A phenylalanine in a loop near the C terminus is the landmark of this site, flanked by a leucine-rich N-terminal helix and a patch of aromatic and charged side chains. The target is an Lcl C-terminal domain-containing protein from an Oceanospirillaceae bacterium, and the binder is a three-helix, 68-residue miniprotein. Every structure and binding effect described here is computed; none is measured.

Target: MDMRNKLLNRLLANTSALIISSLLATSASAVVDKAPACPDVFANTPLSLQYHDNGNGTITDQETGYTWFRCSAGQVWSDGRCKGRAILRNFDDAQAWAAQAQVANLSNWRIPEIDEMSSIIEKDCRSPAVDINAFPGIEPESYWSNKDNFWSSSMAWSLFFFKGDYYSQQGKVFELRFMLIEDK

Starting binder: MKLNVSQEKFFEIMDEIDDEDMTLEEFMNDLEEEIEEVLGDNYTEEEKEILKQTFQFWFQNYKERKRQ

A model of the two together, with the target as the first chain:
Amino acid sequence: MDMRNKLLNRLLANTSALIISSLLATSASAVVDKAPACPDVFANTPLSLQYHDNGNGTITDQETGYTWFRCSAGQVWSDGRCKGRAILRNFDDAQAWAAQAQVANLSNWRIPEIDEMSSIIEKDCRSPAVDINAFPGIEPESYWSNKDNFWSSSMAWSLFFFKGDYYSQQGKVFELRFMLIEDK
Amino acid sequence: MKLNVSQEKFFEIMDEIDDEDMTLEEFMNDLEEEIEEVLGDNYTEEEKEILKQTFQFWFQNYKERKRQ
Repeated sequence: MDMRNKLLNRLLANTSALIISSLLATSASAVVDKAPACPDVFANTPLSLQYHDNGNGTITDQETGYTWFRCSAGQVWSDGRCKGRAILRNFDDAQAWAAQAQVANLSNWRIPEIDEMSSIIEKDCRSPAVDINAFPGIEPESYWSNKDNFWSSSMAWSLFFFKGDYYSQQGKVFELRFMLIEDK
Repeated sequence: MKLNVSQEKFFEIMDEIDDEDMTLEEFMNDLEEEIEEVLGDNYTEEEKEILKQTFQFWFQNYKERKRQ
């Protein structure tokens, strides 16, 4: 592929284009170590006993005692689901947004620590690697944690919810999604 | 420095390029050339390194997602 299409100019330019997408993939069955999609695994299953549904778009992890917003920041809990688009912010703006958020009649929100995010990762399914009965608004994308990189103040930790990989060298200037956890 | 760049936007562009055979090494070599051509002297070496490391990680995420 010829990168002379100026990849960086396209990434840095603020342009919109409508592209008709038509992707059909047929998978031939082979013995490959491939985990199933978590939406398929959790379809038609009850909420895990790990979680207590508070009925207002928040859920309490009974192993940790922490309360989470069930959607990505920027979405709205309505009619038993997460509606709207997740917002994307750079690291500092995401922290500020969370600290000012008023969601589910709570105003004491923060972005989770990387260990807190890791605690909700499903190990045997992916895309996204979470129990979608608990977190129906989490997308298989990268999300900010609140953890700075130890070696560089320009970087922080993120988690890629496609399969739950965390990454310590995410440049803070980049925009990612984020979750909200109650700051006790 | 603040950039209006996201992993989602990066994936969209990679889908438009549609080169499933591109290796990480090929991508990084082309990226380094583009960084010097497009950003030149307007960015510090530290800022260029952050871009390279971020796009390296996002390329790896893209390949993983495409191989699902």

That landmark is target Phe174. Each mutant is built on, and compared with, the best design so far, the incumbent. Replaced residues are always the binder's, and the partners they touch are the target's.

## Mutant 1

Gln7 to Asp alters a first-helix residue that hydrogen-bonds to Glu141 and Ser142. With it come Ile17 to Val, grazing Leu7; Glu64 to Gln, at salt bridges with Arg126 and Lys163; and Gln68 to Arg, against Phe162. For this set, predicted binding is much lower, and the starting design stays. No reliable pose emerges. An aspartate beside Glu141 may be repelled, and neutralizing position 64 forfeits its charge pairing.

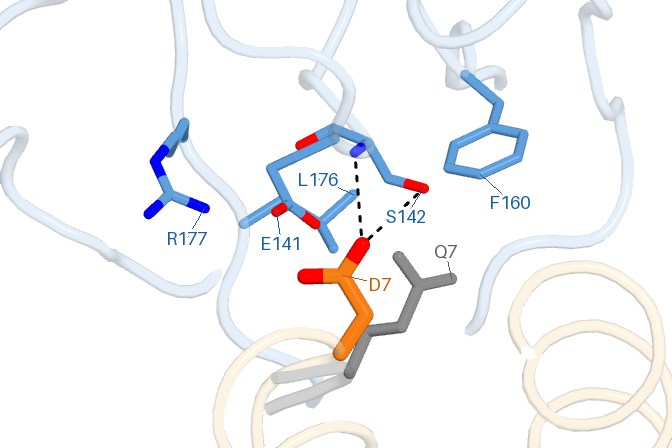
Gln7 to Asp near target Glu141, Ser142 and Arg177, with the old side chain gray, the new one orange and target residues blue. Throughout, dashed lines are the polar contacts of just the one model drawn; the text goes by what most predictions agree on, which may be fewer bonds.

## Mutant 2

Lys2 to Arg barely involves the target. Glu16 to Leu and Glu64 to Arg replace the partners of Arg10 and Lys163, while Glu34 to Arg changes a second-helix residue lying on Leu7 and Leu8. Introducing these sharply decreases predicted affinity, and they are dropped. The binder finds no convincing placement, plausibly because acids facing basic target residues are gone.

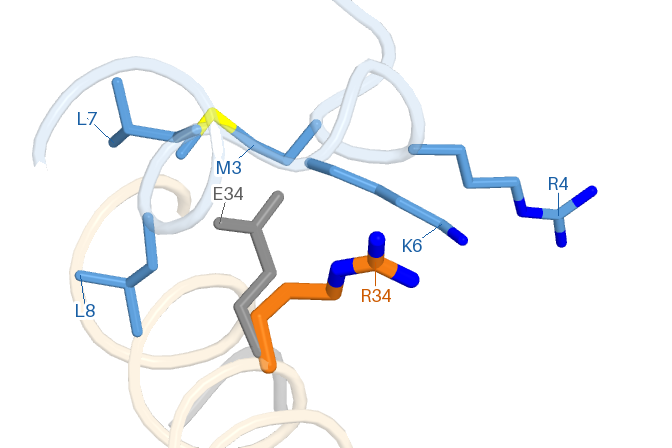
Glu34 to Arg, laid onto the earlier pose beside target Lys6, Leu7 and Leu8.

## Mutant 3

Phe11 to Trp sits at the fringe near Glu141, and Met22 to Phe in a loop without steady contact. Phe27 to Glu replaces a ring on Leu7, and Gln53 to Arg a residue whose backbone bonds to Tyr167. As far as modelled binding goes, the combination is severely detrimental and is discarded. Without a trustworthy pose I can only suspect Glu27, a charge placed against a leucine.

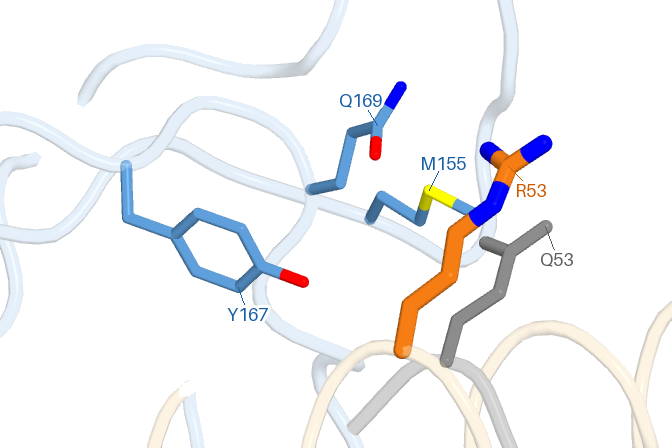
Gln53 to Arg near target Met155, Tyr167 and Gln169.

## Mutant 4

Both replacements lie in the third helix: Trp58 to Gln, where the indole bonds to Gln170 and rests on Phe174, and Asn61 to Leu, against Phe160. The pair seems to help predicted binding and becomes the incumbent. Gln58 keeps the bond and the Phe174 contact, while Leu61 reaches both Phe160 and Tyr167. The pose shifts, giving binder Gln7 backbone bonds with Ser142 and Glu175 but costing the Arg126 salt bridge. Leucine probably suits those rings better than an amide, though the two effects cannot be separated.

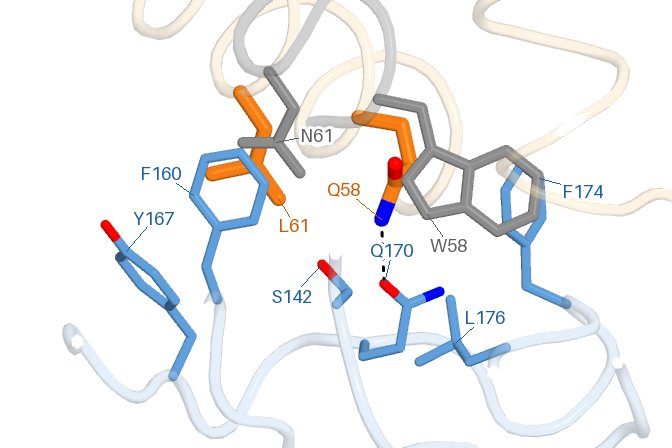
Trp58 to Gln and Asn61 to Leu among target Phe160, Tyr167, Gln170 and Phe174.

## Mutant 5

Phe10 to Ile changes a ring on Leu11, and Glu34 to Tyr a residue bonded to the backbone of Lys6 through Leu8. Leu39 to Phe is peripheral, near Leu12, and Gln58 to Arg alters the partner of Gln170. Here predicted binding suffers badly, so the incumbent stands. No dependable complex forms; disturbing both the target helix and the Phe174 loop may be too much.

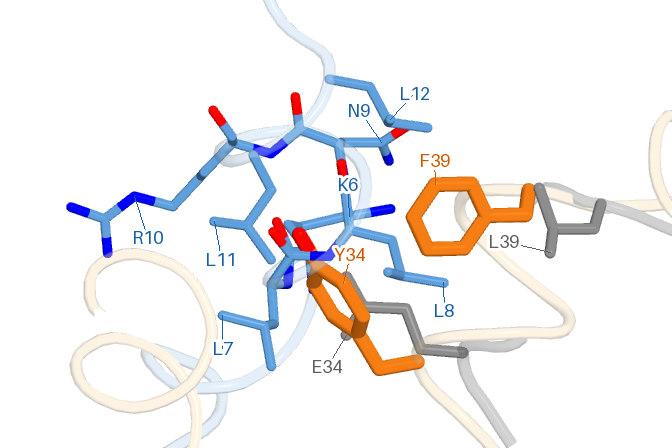
Glu34 to Tyr and Leu39 to Phe, overlaid on the earlier pose along target Lys6 through Leu12.

## Mutant 6

Val5 to Phe enlarges an N-terminal loop residue on Phe174. Ile13 to Trp and Ile35 to Leu face the target helix, at Leu11 and Leu8 respectively, and Arg65 to His replaces the partner of Glu141. For these four, computed binding is lower, and none is kept. Phe5 adds Leu11, but the pose moves, Trp13 loses Leu7, Leu35 leaves Leu8 and His65 makes no salt bridge. The added bulk may push the binder off the leucines.

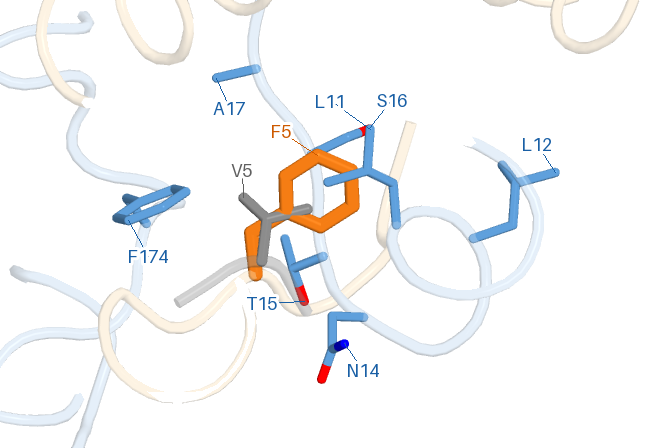
Val5 to Phe near target Leu11, Leu12 and Phe174.

## Mutant 7

Ser6 to His lies against Glu175, and Gln7 to Thr shortens the side chain bonded to Ser142. Glu8 to Trp and Arg65 to Asp replace the partners of Arg177 and Glu141. Introducing them greatly decreases expected affinity, leaving the incumbent in place. The pose is unresolved, but this polar cluster probably needs both reach and complementary charge, and Asp65 would face another acid.

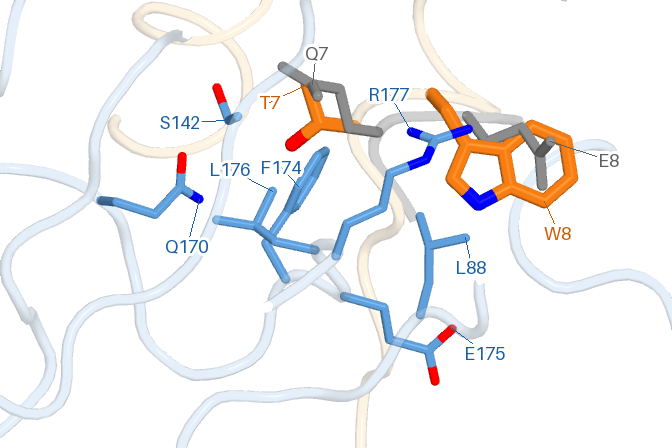
Gln7 to Thr and Glu8 to Trp, set on the earlier pose near target Ser142, Glu175 and Arg177.

## Mutant 8

Asn4 to Lys and Glu12 to Gln involve little or no contact. Ile13 to Val trims a residue on Leu7, Arg10 and Leu11, and Thr54 to Ser one that bonds to the Gly171 backbone and touches Phe174. For modelled binding, the set is beneficial, and all four carry forward. Val13 retains Arg10 and Leu11, and Ser54 keeps its bond and Phe174. The contacts do not explain the gain.

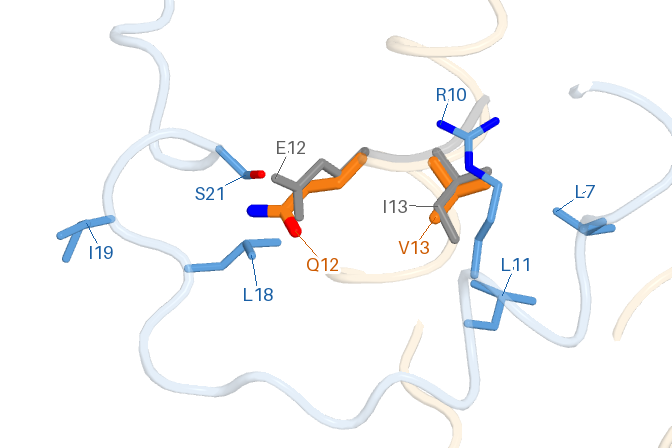
Ile13 to Val and Glu12 to Gln near target Leu7, Arg10 and Leu11.

## Mutant 9

Glu8 to Ala removes the acid facing Arg177, and Glu34 to Ser shortens a residue bonded to the Lys6 backbone. Phe10 to Asn and Phe55 to Ile replace rings on Leu11, the latter also touching Phe174. These appear to hurt predicted binding greatly and are set aside. No credible pose remains, perhaps because the hydrophobic cover over Leu11 is stripped away.

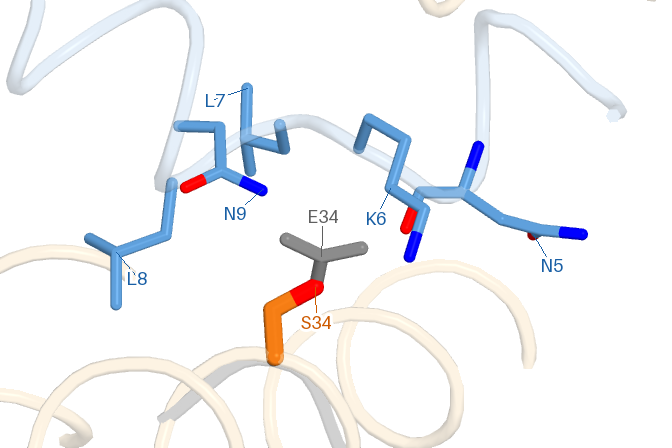
Glu34 to Ser, superposed on the earlier pose beside target Asn5 through Asn9.

## Mutant 10

Leu3 to Thr and Val5 to Tyr change loop residues on Leu12 and Phe174. Ile17 to Tyr lies at the edge near Leu7, and Gln53 to Met against Met155. In the model, binding suffers, and the incumbent holds. Both tyrosines gain contacts and Thr3 bonds to the Leu12 backbone, but the pose shifts, and binder Phe27 and Val38 lose Leu7 and Leu8. Peripheral gains apparently do not repay that loss.

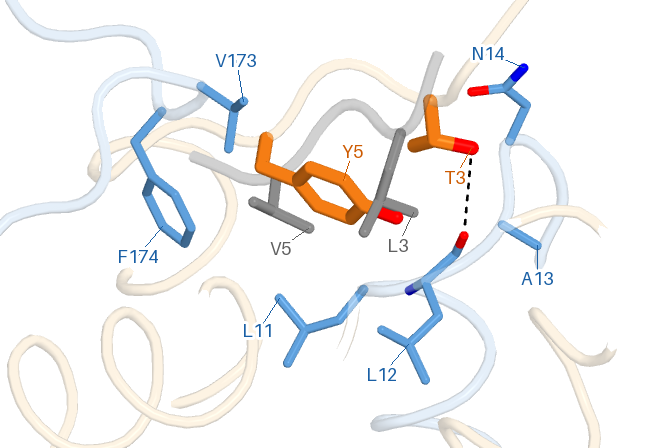
Val5 to Tyr and Leu3 to Thr near target Leu12, Val173 and Phe174.

## Mutant 11

Leu3 to Val, on Leu12, accompanies Glu34 to Arg, at the bond to the Lys6 backbone. For this pair, predicted binding is about steady, and the incumbent is retained. Val3 still touches Leu12, and Arg34 keeps Asn5 and Leu8 but loses the bond. Arginine is tolerable in this background, so it may not be what undid mutant 2.

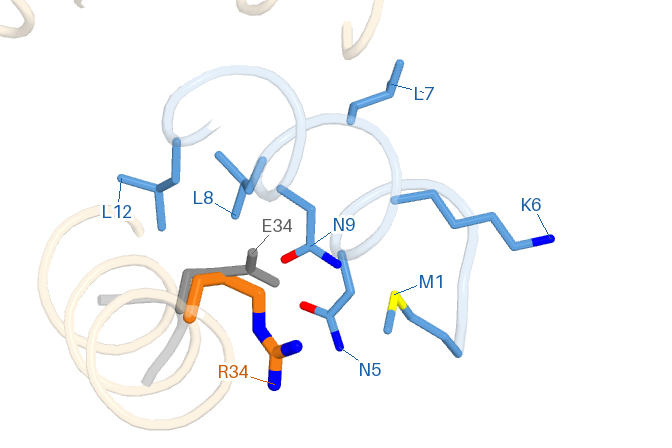
Glu34 to Arg beside target Asn5, Lys6 and Leu8.

## Mutant 12

Leu3 to Trp enlarges the Leu12 contact, and Asp19 to Glu lies off the interface. Glu16 to Tyr and Arg65 to Leu replace the partners of Arg10 and Glu141. Introducing these decreases computed affinity, so they go no further. Trp3 moves to Leu8, while Tyr16 and Leu65 merely lean on Arg10 and Phe162. Packing seems a poor substitute for the lost salt bridges.

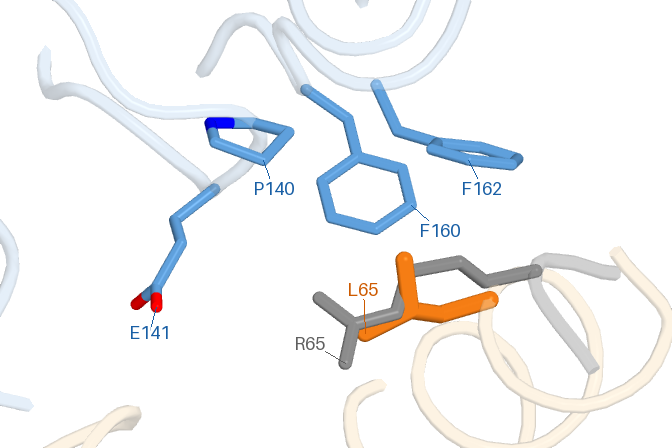
Arg65 to Leu near target Glu141, Phe160 and Phe162.

## Mutant 13

Lys4 to Phe is marginal to the site, and Val5 to Ile sits on Phe174. Val13 to Ile, on Arg10 and Leu11, and Val38 to Thr, on Leu8, face the target helix. As far as predicted binding goes, the set is detrimental and is not adopted. Ile5 keeps its contacts, but Phe4, Ile13 and Thr38 make no steady ones. A looser grip on the helix is the likely cost.

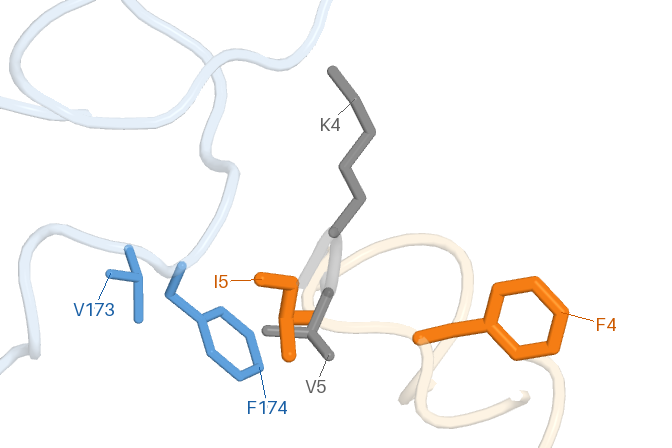
Val5 to Ile and Lys4 to Phe near target Val173 and Phe174, with the old binder laid onto the new pose.

## Mutant 14

Asp30 to Ile changes a second-helix residue grazing Arg4. In the third helix, Ile50 to Phe sits on Ser154, Ser54 to Gln at the bond to Gly171, and Gln60 to Asn away from the target. Together they seem to help modelled binding, giving a new incumbent. Ile30 meets Leu7, Phe50 spreads across Ser154, Met155 and Gly171, and Gln54 bonds to the backbones of both Gln169 and Gly171. Better coverage of helix and loop probably contributes, though no replacement is isolated.

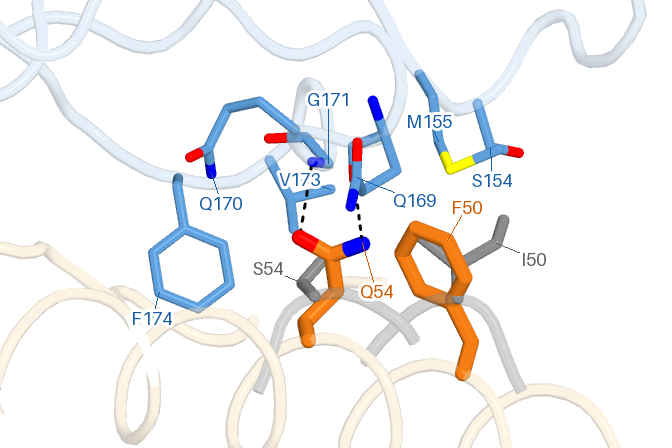
Ser54 to Gln and Ile50 to Phe against target Ser154, Met155, Gln169 and Gly171.

## Mutant 15

Gln7 to Glu charges the partner of Ser142. Glu64 to Asn neutralizes a residue paired with Lys163 but also near Asp165. On this pair, predicted binding suffers heavily, and the incumbent survives. There is no reliable pose. Glutamate lacks the amide's hydrogen-bond donor, and any relief from Asp165 presumably comes at the price of the Lys163 bridge.

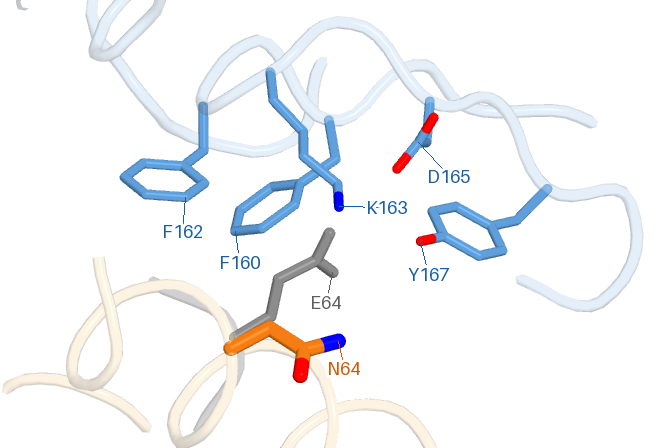
Glu64 to Asn, placed on the earlier pose near target Phe162, Lys163 and Asp165.

## Mutant 16

All four replacements restore starting residues: Gln12 to Glu, barely at Ala17; Ile30 to Asp, on Leu7; Phe50 to Ile, on Met155; and Gln58 to Trp, at Gln170. For these reversions, expected binding is far lower, and they are rejected. No convincing complex appears. Residues once tolerated may no longer fit; Trp58, for instance, could crowd binder Gln54.

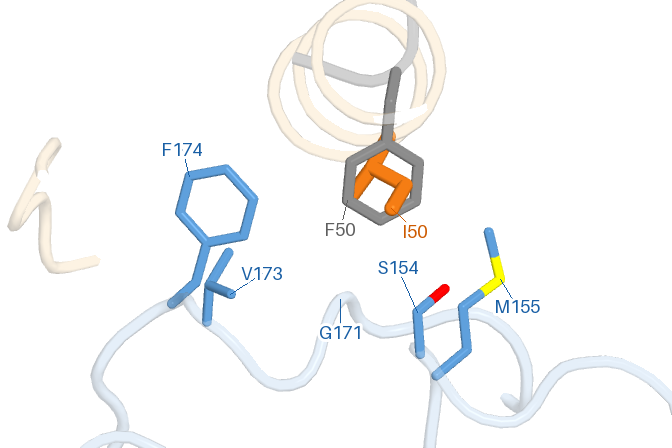
Phe50 to Ile near target Ser154, Met155 and Gly171.

## What the target wants

The best design is mutant 14, which also carries the replacements of mutants 4 and 8. It is predicted to bind far better than the start, with a confidently modelled interface.

Final binder: MKLKVSQEKFFQVMDEIDDEDMTLEEFMNILEEEIEEVLGDNYTEEEKEFLKQQFQFQFNLYKERKRQ

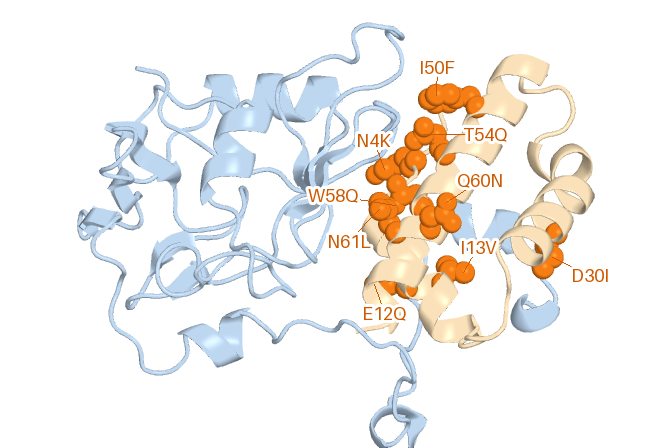
The final complex, target pale blue and binder pale orange, with side chains that differ from the start as orange spheres.

Since replacements always came in groups, preferences at single positions are inferences. The predictions favor hydrophobic cover for the target's Leu7, Leu8 and Leu11, supplied by binder Phe10, Val13, Phe27, Ile30, Ile35, Val38 and Phe55. Around target Phe174, they favor a compact valine at binder position 5, glutamines at 54 and 58 to bond with the loop, and phenylalanine at 50. Binder Leu61 suits the rings of target Phe160 and Tyr167.

At the polar rim, the models prefer neutral binder Gln7 at target Ser142, binder glutamates 8, 16 and 64 opposite Arg177, Arg10 and Lys163, and binder Arg65 opposite Glu141. Binder positions 3 and 34 allow some latitude. The predictions argue against enlarging position 5 or 13, putting acids at position 7 or against the target's leucines, and trading salt bridges for extra packing.